# Substitutions in a nanobody designed against UPF0125 protein DFR28_10846

The target is UPF0125 protein DFR28_10846, from Gammaproteobacteria.

Target sequence: MHNIDVAIVYATAEQQWIFETQVARGTSAGDLLMMSGFLQKVPDLDGRAVSDLSLGVYAQKVTDDHLLQPNDRVEIYRPLLADPKEVRRQLALVGKTMGKN

Starting nanobody, numbered sequentially along the chain like the target: EVQLQASGGGLVQAGGSLRLSCAASGRTDSLSLLAWFRQAPGKEREFVTAIIWIVGSTSYTDSVKGRFTISRDNAKNTVYLEMNSLKPEDTAVYYCATAVRGKIYPEKDPEFYEYWGQGTQVTVSS

This is the structural model for those sequences.
Amino acid sequence: MHNIDVAIVYATAEQQWIFETQVARGTSAGDLLMMSGFLQKVPDLDGRAVSDLSLGVYAQKVTDDHLLQPNDRVEIYRPLLADPKEVRRQLALVGKTMGKN
Amino acid sequence: EVQLQASGGGLVQAGGSLRLSCAASGRTDSLSLLAWFRQAPGKEREFVTAIIWIVGSTSYTDSVKGRFTISRDNAKNTVYLEMNSLKPEDTAVYYCATAVRGKIYPEKDPEFYEYWGQGTQVTVSS
């Protein structure tokens, strides 16, 4: 079984979280995220599913089934805040129901 | 079981340059992240820059971006910090520190680094 060196990084304005390890060839980016426990350790990511993440390698978007290559650095892009337009729409709906019609 | 030796500090005029070195010895096969921190008199130790040892990725605090460059020489187990366009605000003791592989750590938090060098003084005169 051939092992490769890989990393996960997640950066915010204030901090970068890093995990570096070896995995077998044939390991996917999603596999690495699940095996490492990275999402549970990083406060901003706790409770998120791997399938909901935006991932990149070498500044190119990848999916969680991306097969890792030697020296891959899997970047987790910051989760986007809720769409401001959708948030305003939901608040308007709450206002209508609170008025009992 | 890892020893770090930082060197290359000195006195320099504003606008000048220095190159710091951090040589690692001992159990160097477990190194993951190597970082430079600095501490000015009366201040807390602050993150400057880091390099992920195996994959070579780098990061910098905003105040040094474009002026400082971190690099590595894996054959010598040594990390370098090239400091250019130095300012009086860069005056501090510079420390190198390292974390080990297989852990998840916040890069800028000195509490998560297991091994530290002694530090080297950088003084930038106005």

Every structure and binding outcome here is computed, and none is measured.

## Step 1: S59R

If S59R is made, binding is predicted to be poorer. The binder's S59, in CDR2, only grazes the target's Q16. Arginine adds length and charge there, but the variant cannot be placed reliably on the target, so the cause is unclear. The starting design remains the running best.

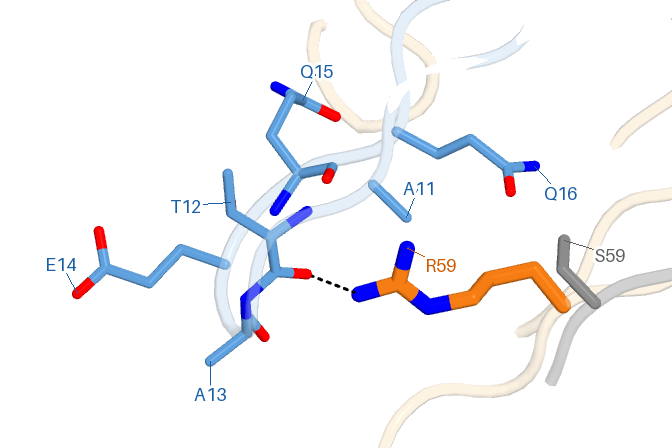
S59R beside target residues A11 to Q16, with the old side chain gray, the new one orange and the target blue. Dashes in these pictures mark polar contacts in a single prediction; the text follows the consensus of the predictions, so the two can differ.

## Step 2: I52W/I104E

Predicted affinity for I52W/I104E drops sharply. The binder's I52 rests against target I18 and E20, while I104, in CDR3, nestles among target F19, F38 and K41. No dependable model of the complex emerges. Tryptophan may be too bulky, or glutamate may resist burial beside aromatic rings, but the pair cannot separate these possibilities. Neither is kept.

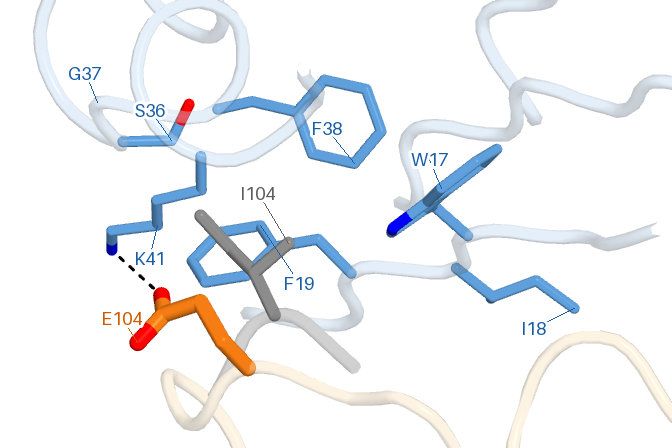
I104E with target W17, F19, F38 and K41.

## Step 3: G102H/K103N

The G102H/K103N variant is expected to bind worse. The binder's G102 makes a backbone-to-backbone hydrogen bond with target E20, and K103 only brushes target I18 and F19. The variant's placement is uncertain. Histidine might crowd a spot where the backbones meet, though asparagine could also contribute. Both are dropped.

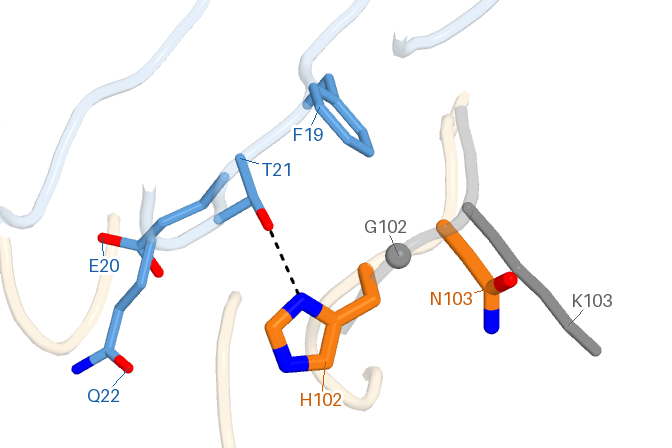
G102H/K103N alongside target F19 to Q22.

## Step 4: K103Q/P106V

With K103Q/P106V, predicted binding gets much worse. The binder's K103 has little contact to lose, whereas P106 lies against target Q15 and W17. Valine branches close to the backbone and might alter CDR3's shape, but without a trustworthy model neither substitution can be singled out. The starting design stays.

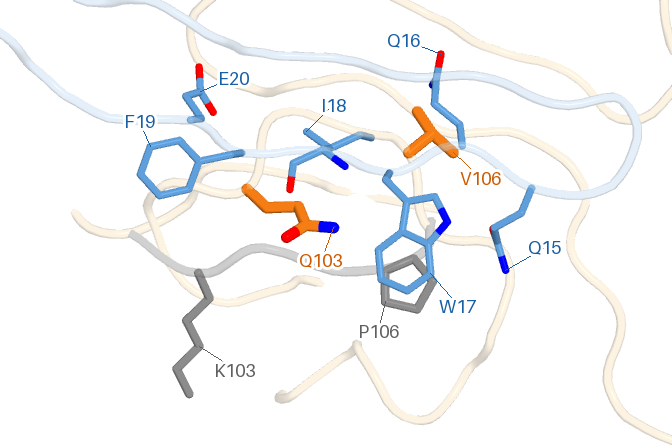
K103Q/P106V laid onto the earlier design's pose, near target Q15 to E20.

## Step 5: V55R

Relative to the running best, V55R makes the nanobody a better predicted binder. In CDR2, V55 touches target A7 and N71 and hydrogen-bonds through its backbone to E20. Arginine gives these up and lies against target Y58. Meanwhile, binder S32 settles against target E20, and binder S57 loses its packing with target R73.

Arginine's flat, charged tip often suits aromatic rings, which may help, although the neighboring shifts could matter too. V55R becomes the running best.

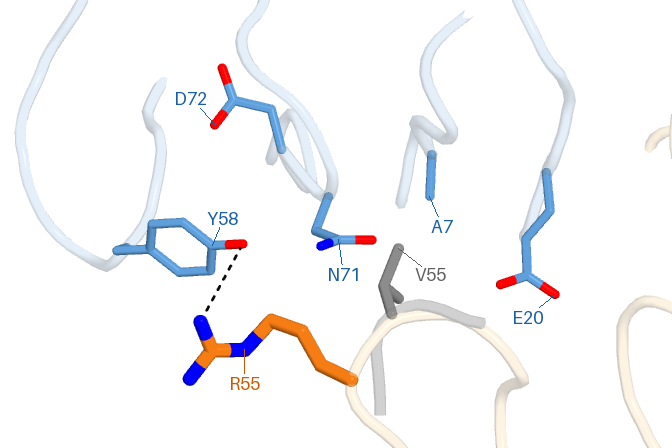
V55R with target A7, E20, Y58, N71 and D72.

## Step 6: S32K

If S32K is made, binding is likely to be far poorer. The binder's S32, in CDR1, sits against target E20 and hydrogen-bonds to it. Lysine complements glutamate's charge on paper, yet the variant finds no convincing position on the target. This close contact probably needs a short polar side chain, and serine stays.

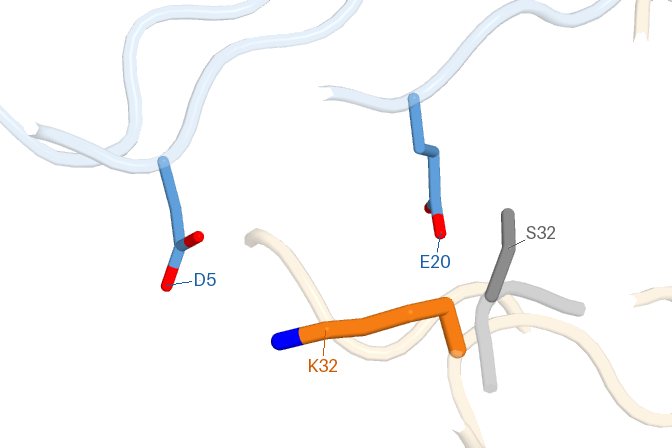
S32K near target D5 and E20.

## Step 7: W53Y/E107I

Predicted affinity for W53Y/E107I stays about the same. The binder's W53 only skims target E20, and tyrosine makes no lasting contact. At binder position 107, isoleucine preserves glutamate's backbone hydrogen bonds to target Q15 and Q16, along with its packing against Q16 and I18. Backbone bonds need no particular side chain, which may explain the tolerance.

Elsewhere, binder S32 loses its hydrogen bond to E20, and binder R55 approaches the similarly charged target R73. The pair is not carried forward.

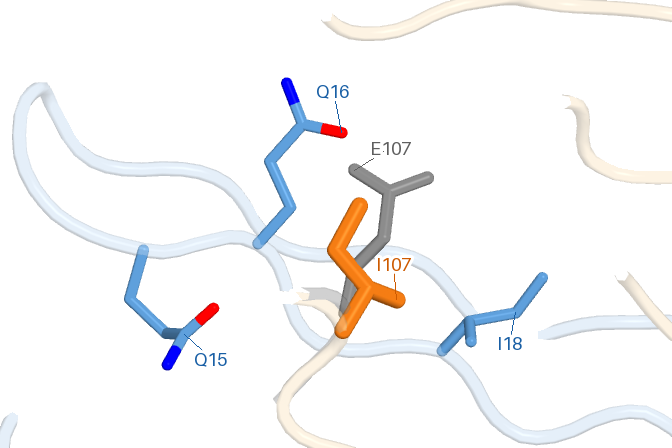
E107I beside target Q15, Q16 and I18.

## Step 8: S32K/F112Q

The S32K/F112Q variant is predicted to bind far worse. Lysine again replaces the serine that bonds to target E20, while glutamine replaces a CDR3 phenylalanine that lightly contacts target K41. The complex cannot be modelled with confidence. Since S32K alone causes a large drop, this says little about F112Q. Both are discarded.

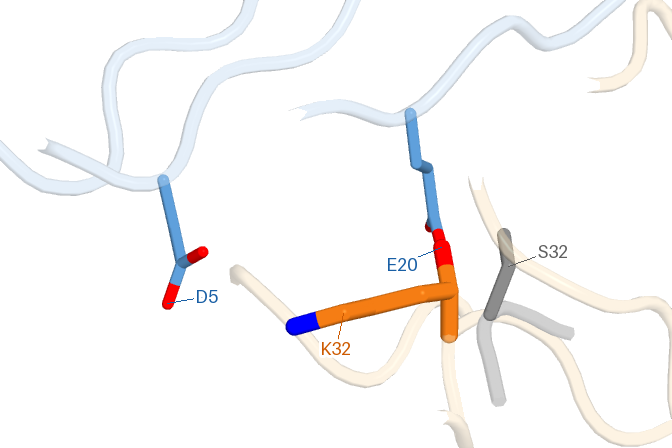
S32K with target D5 and E20.

## Step 9: S57D/P106K

When it comes to S57D/P106K, predicted binding gets better. The binder's S57 hydrogen-bonds to target R73, and aspartate turns that contact into a salt bridge. K106 lies against target Q15 and W17 as proline did, so the ring is not essential there. Binder I104 also picks up target W17, while binder R55 hydrogen-bonds to the backbone of target N71 and sits near R73.

Aspartate could both attract R73 and ease the repulsion between the two arginines, but the gain belongs to the pair of substitutions. Both join V55R in the running best.

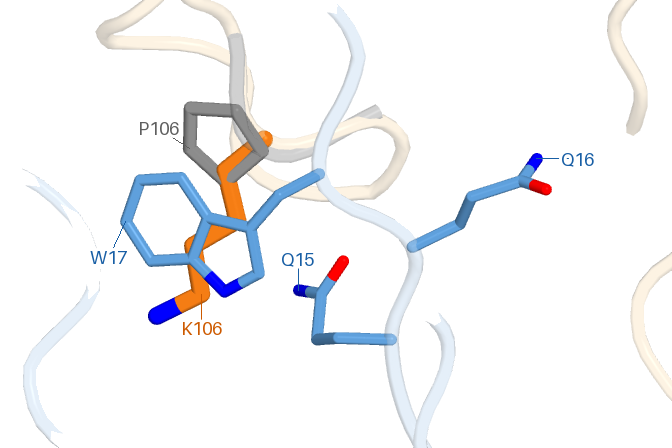
P106K against target Q15, Q16 and W17.

## Step 10: I54L

Compared with the running best, I54L gives a better predicted binder. In this design, neither isoleucine nor leucine at this CDR2 position holds a consistent contact with the target. The difference appears in CDR3, where binder R101 adds a salt bridge to target E20 alongside its bridge to D5. Moving the side chain's branch point may subtly reposition the loops, though the contacts do not show how. I54L is carried forward.

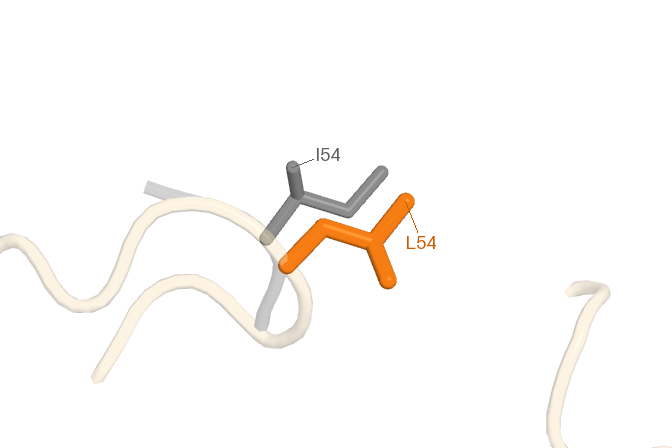
I54L, with no target residue close enough to be drawn.

## Step 11: R55I

If R55I is made, binding is expected to be much poorer. Isoleucine trades arginine's hydrogen bond to the target N71 backbone for packing against N71 and R73. Binder I52 gains contact with target I18, and L54 with target D5 and E20, but R101 loses its bridge to E20.

The extra packing apparently cannot replace the polar contacts. Arginine has now outperformed both valine and isoleucine, suggesting that this site suits a long polar side chain even with R73 nearby. R55 stays.

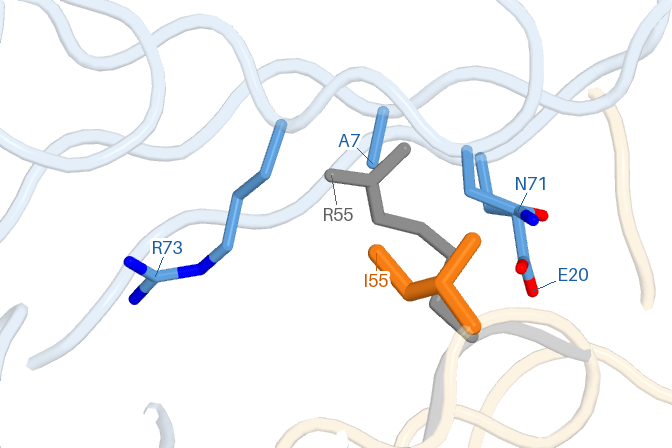
R55I with target A7, E20, N71 and R73, the old binder laid onto the new pose.

## Step 12: S32G

Predicted affinity for S32G goes down steeply. Without serine's hydroxyl, the binder loses a hydrogen bond to target E20 and keeps only a faint contact there. Binder R101's bridge to E20 also disappears. Read alongside S32K, this suggests that the position needs a side chain that is both small and able to hydrogen-bond. S32 is retained.

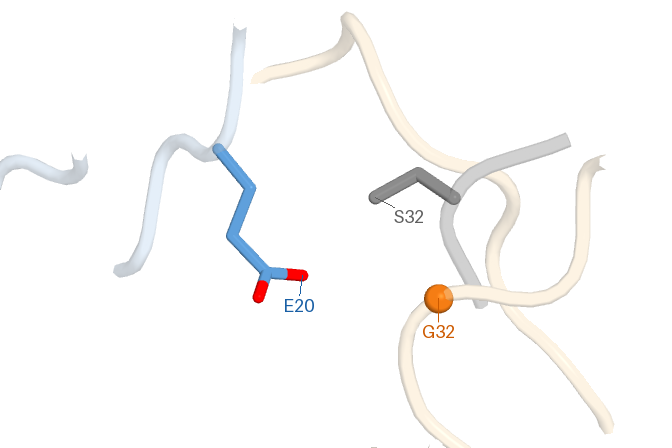
S32G next to target E20.

## Step 13: I52S

For the I52S variant, the modelled interface binds worse. The binder's I52 makes only marginal contact with target E20, and serine forms a new hydrogen bond to it. However, binder R101 loses its salt bridges to both D5 and E20. Isoleucine's bulk may help support that arrangement, and the new bond seems a poor exchange. The running best is unchanged.

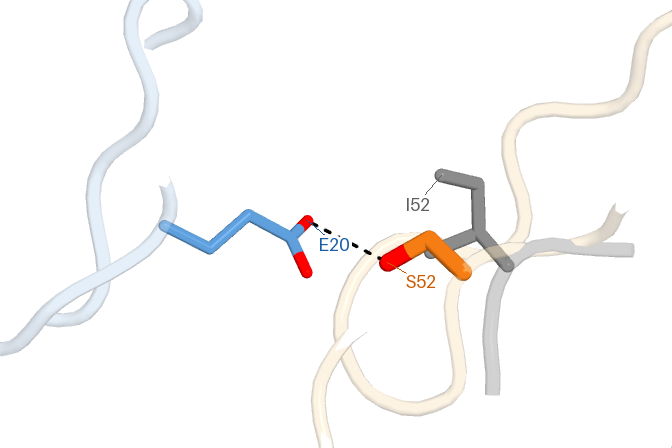
I52S next to target E20.

## Step 14: K106N

With K106N, predicted binding stays roughly where it was. Asparagine keeps lysine's contact with target W17 and hydrogen-bonds to Q15 instead of packing against it. Binder F112 gains contact with target K41, while binder E107 loses a hydrogen bond to Q16 and K108 lets go of Q15. These shifts may cancel out, and lysine's charge appears dispensable. K106 remains in the running best.

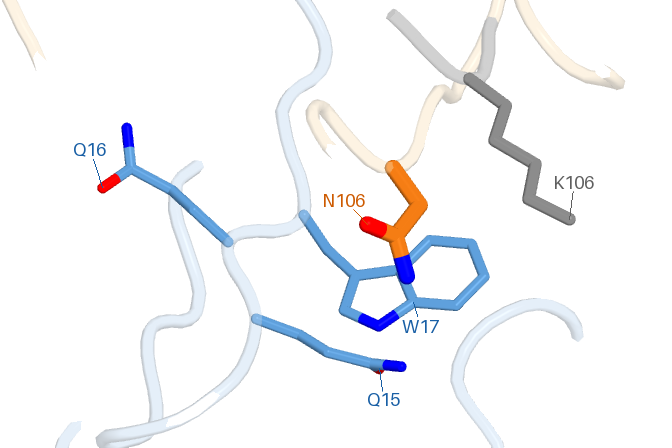
K106N with target Q15, Q16 and W17.

## Step 15: G102A/I104L

Relative to the running best, G102A/I104L makes a far poorer predicted binder. The binder's G102 pairs with the target backbone at E20, and I104 fits among target W17, F19, F38 and K41. The variant yields no reliable placement. Both variants that replace G102 have lost ground, hinting that even a methyl group may be too much, but each carries a second substitution. Neither change is kept.

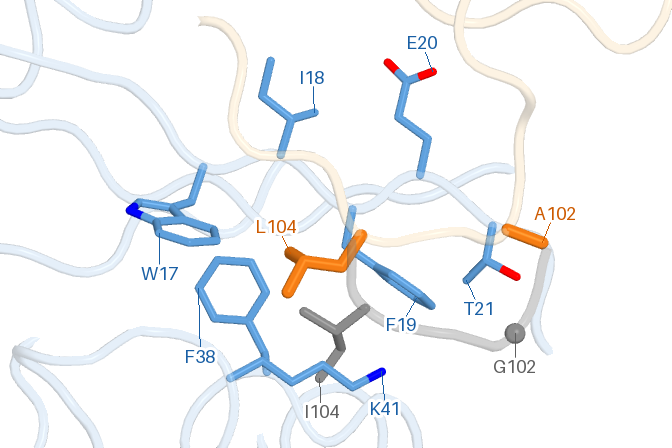
G102A/I104L with target W17 to T21, F38 and K41.

## Step 16: F112N

If F112N is made, binding is likely to be much poorer. In the running best, binder F112 leans against target W17, which the smaller, polar asparagine no longer holds. Binder I104 also loses W17, Y105 loses its packing with target I18, and R101 loses its bridge to E20.

New contacts from binder L33 to I18 and from the E107 backbone to Q15 do not compensate. The phenyl ring probably braces CDR3 as well as covering W17, and it stays.

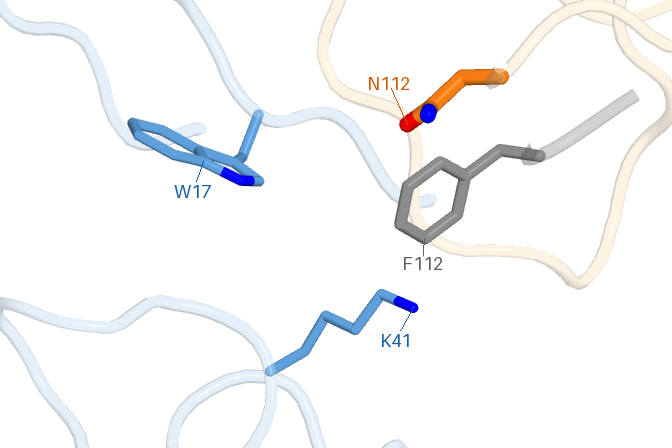
F112N near target W17 and K41.

## Step 17: I104L/Y105M

Predicted affinity for I104L/Y105M goes down. Leucine reaches the same target residues as isoleucine: W17, F19, F38 and K41. Methionine keeps tyrosine's backbone hydrogen bond to target I18 but loses the packing against it. Binder L33 gains contact with I18 and E107 gains a backbone bond to Q15, while R101's bridge to E20 gives way to simple packing.

Losing the tyrosine ring is a plausible cause, although leucine could fit less well too. The pair is dropped.

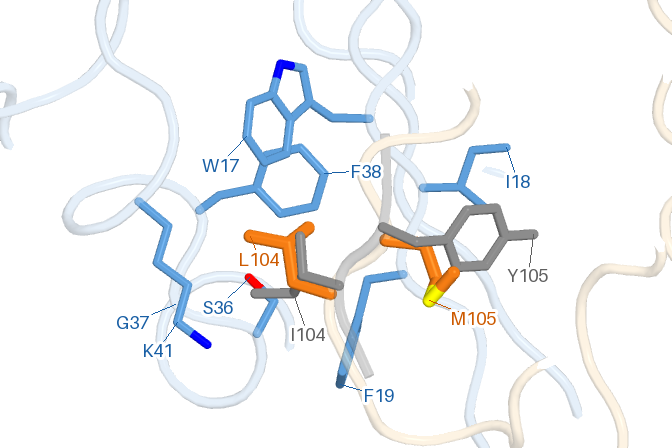
I104L/Y105M with target W17 to F19, S36 to F38, and K41.

## The final design

The best design overall carries I54L/V55R/S57D/P106K. It is predicted to bind far better than the starting nanobody, with a confidently modelled interface.

Final sequence: EVQLQASGGGLVQAGGSLRLSCAASGRTDSLSLLAWFRQAPGKEREFVTAIIWLRGDTSYTDSVKGRFTISRDNAKNTVYLEMNSLKPEDTAVYYCATAVRGKIYKEKDPEFYEYWGQGTQVTVSS

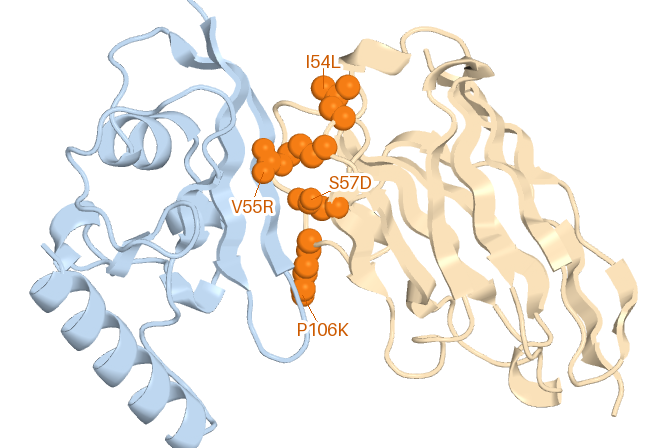
The final complex, with the target pale blue, the binder pale orange and side chains that differ from the start as orange spheres.

## What this target wants from a binder

The predictions favor a CDR3 that runs along the target's strand, with binder positions 102, 105 and 107 pairing backbone to backbone with E20, I18 and Q16. Glycine at 102 and tyrosine at 105 are the safest choices, though neither was changed alone. Hydrophobic side chains suit the neighboring aromatic patch, with binder I104 among target W17, F19, F38 and K41, and F112 against W17. Positions 106 and 107 appear more forgiving.

Around target D5 and E20, the models favor a small hydrogen-bonding serine at binder position 32 and an arginine at 101 that bridges both acids, apparently helped by I52 and L54. Near target N71 and R73, they favor arginine at 55, with aspartate at 57 as a partner for R73.

The predictions argue against lengthening or removing the side chain at 32, placing a branched hydrophobic residue at 55, or making 52 or 112 small and polar. New contacts also deserve caution when they come at the cost of R101's bridge to E20, a loss that repeatedly accompanies weaker predicted binding.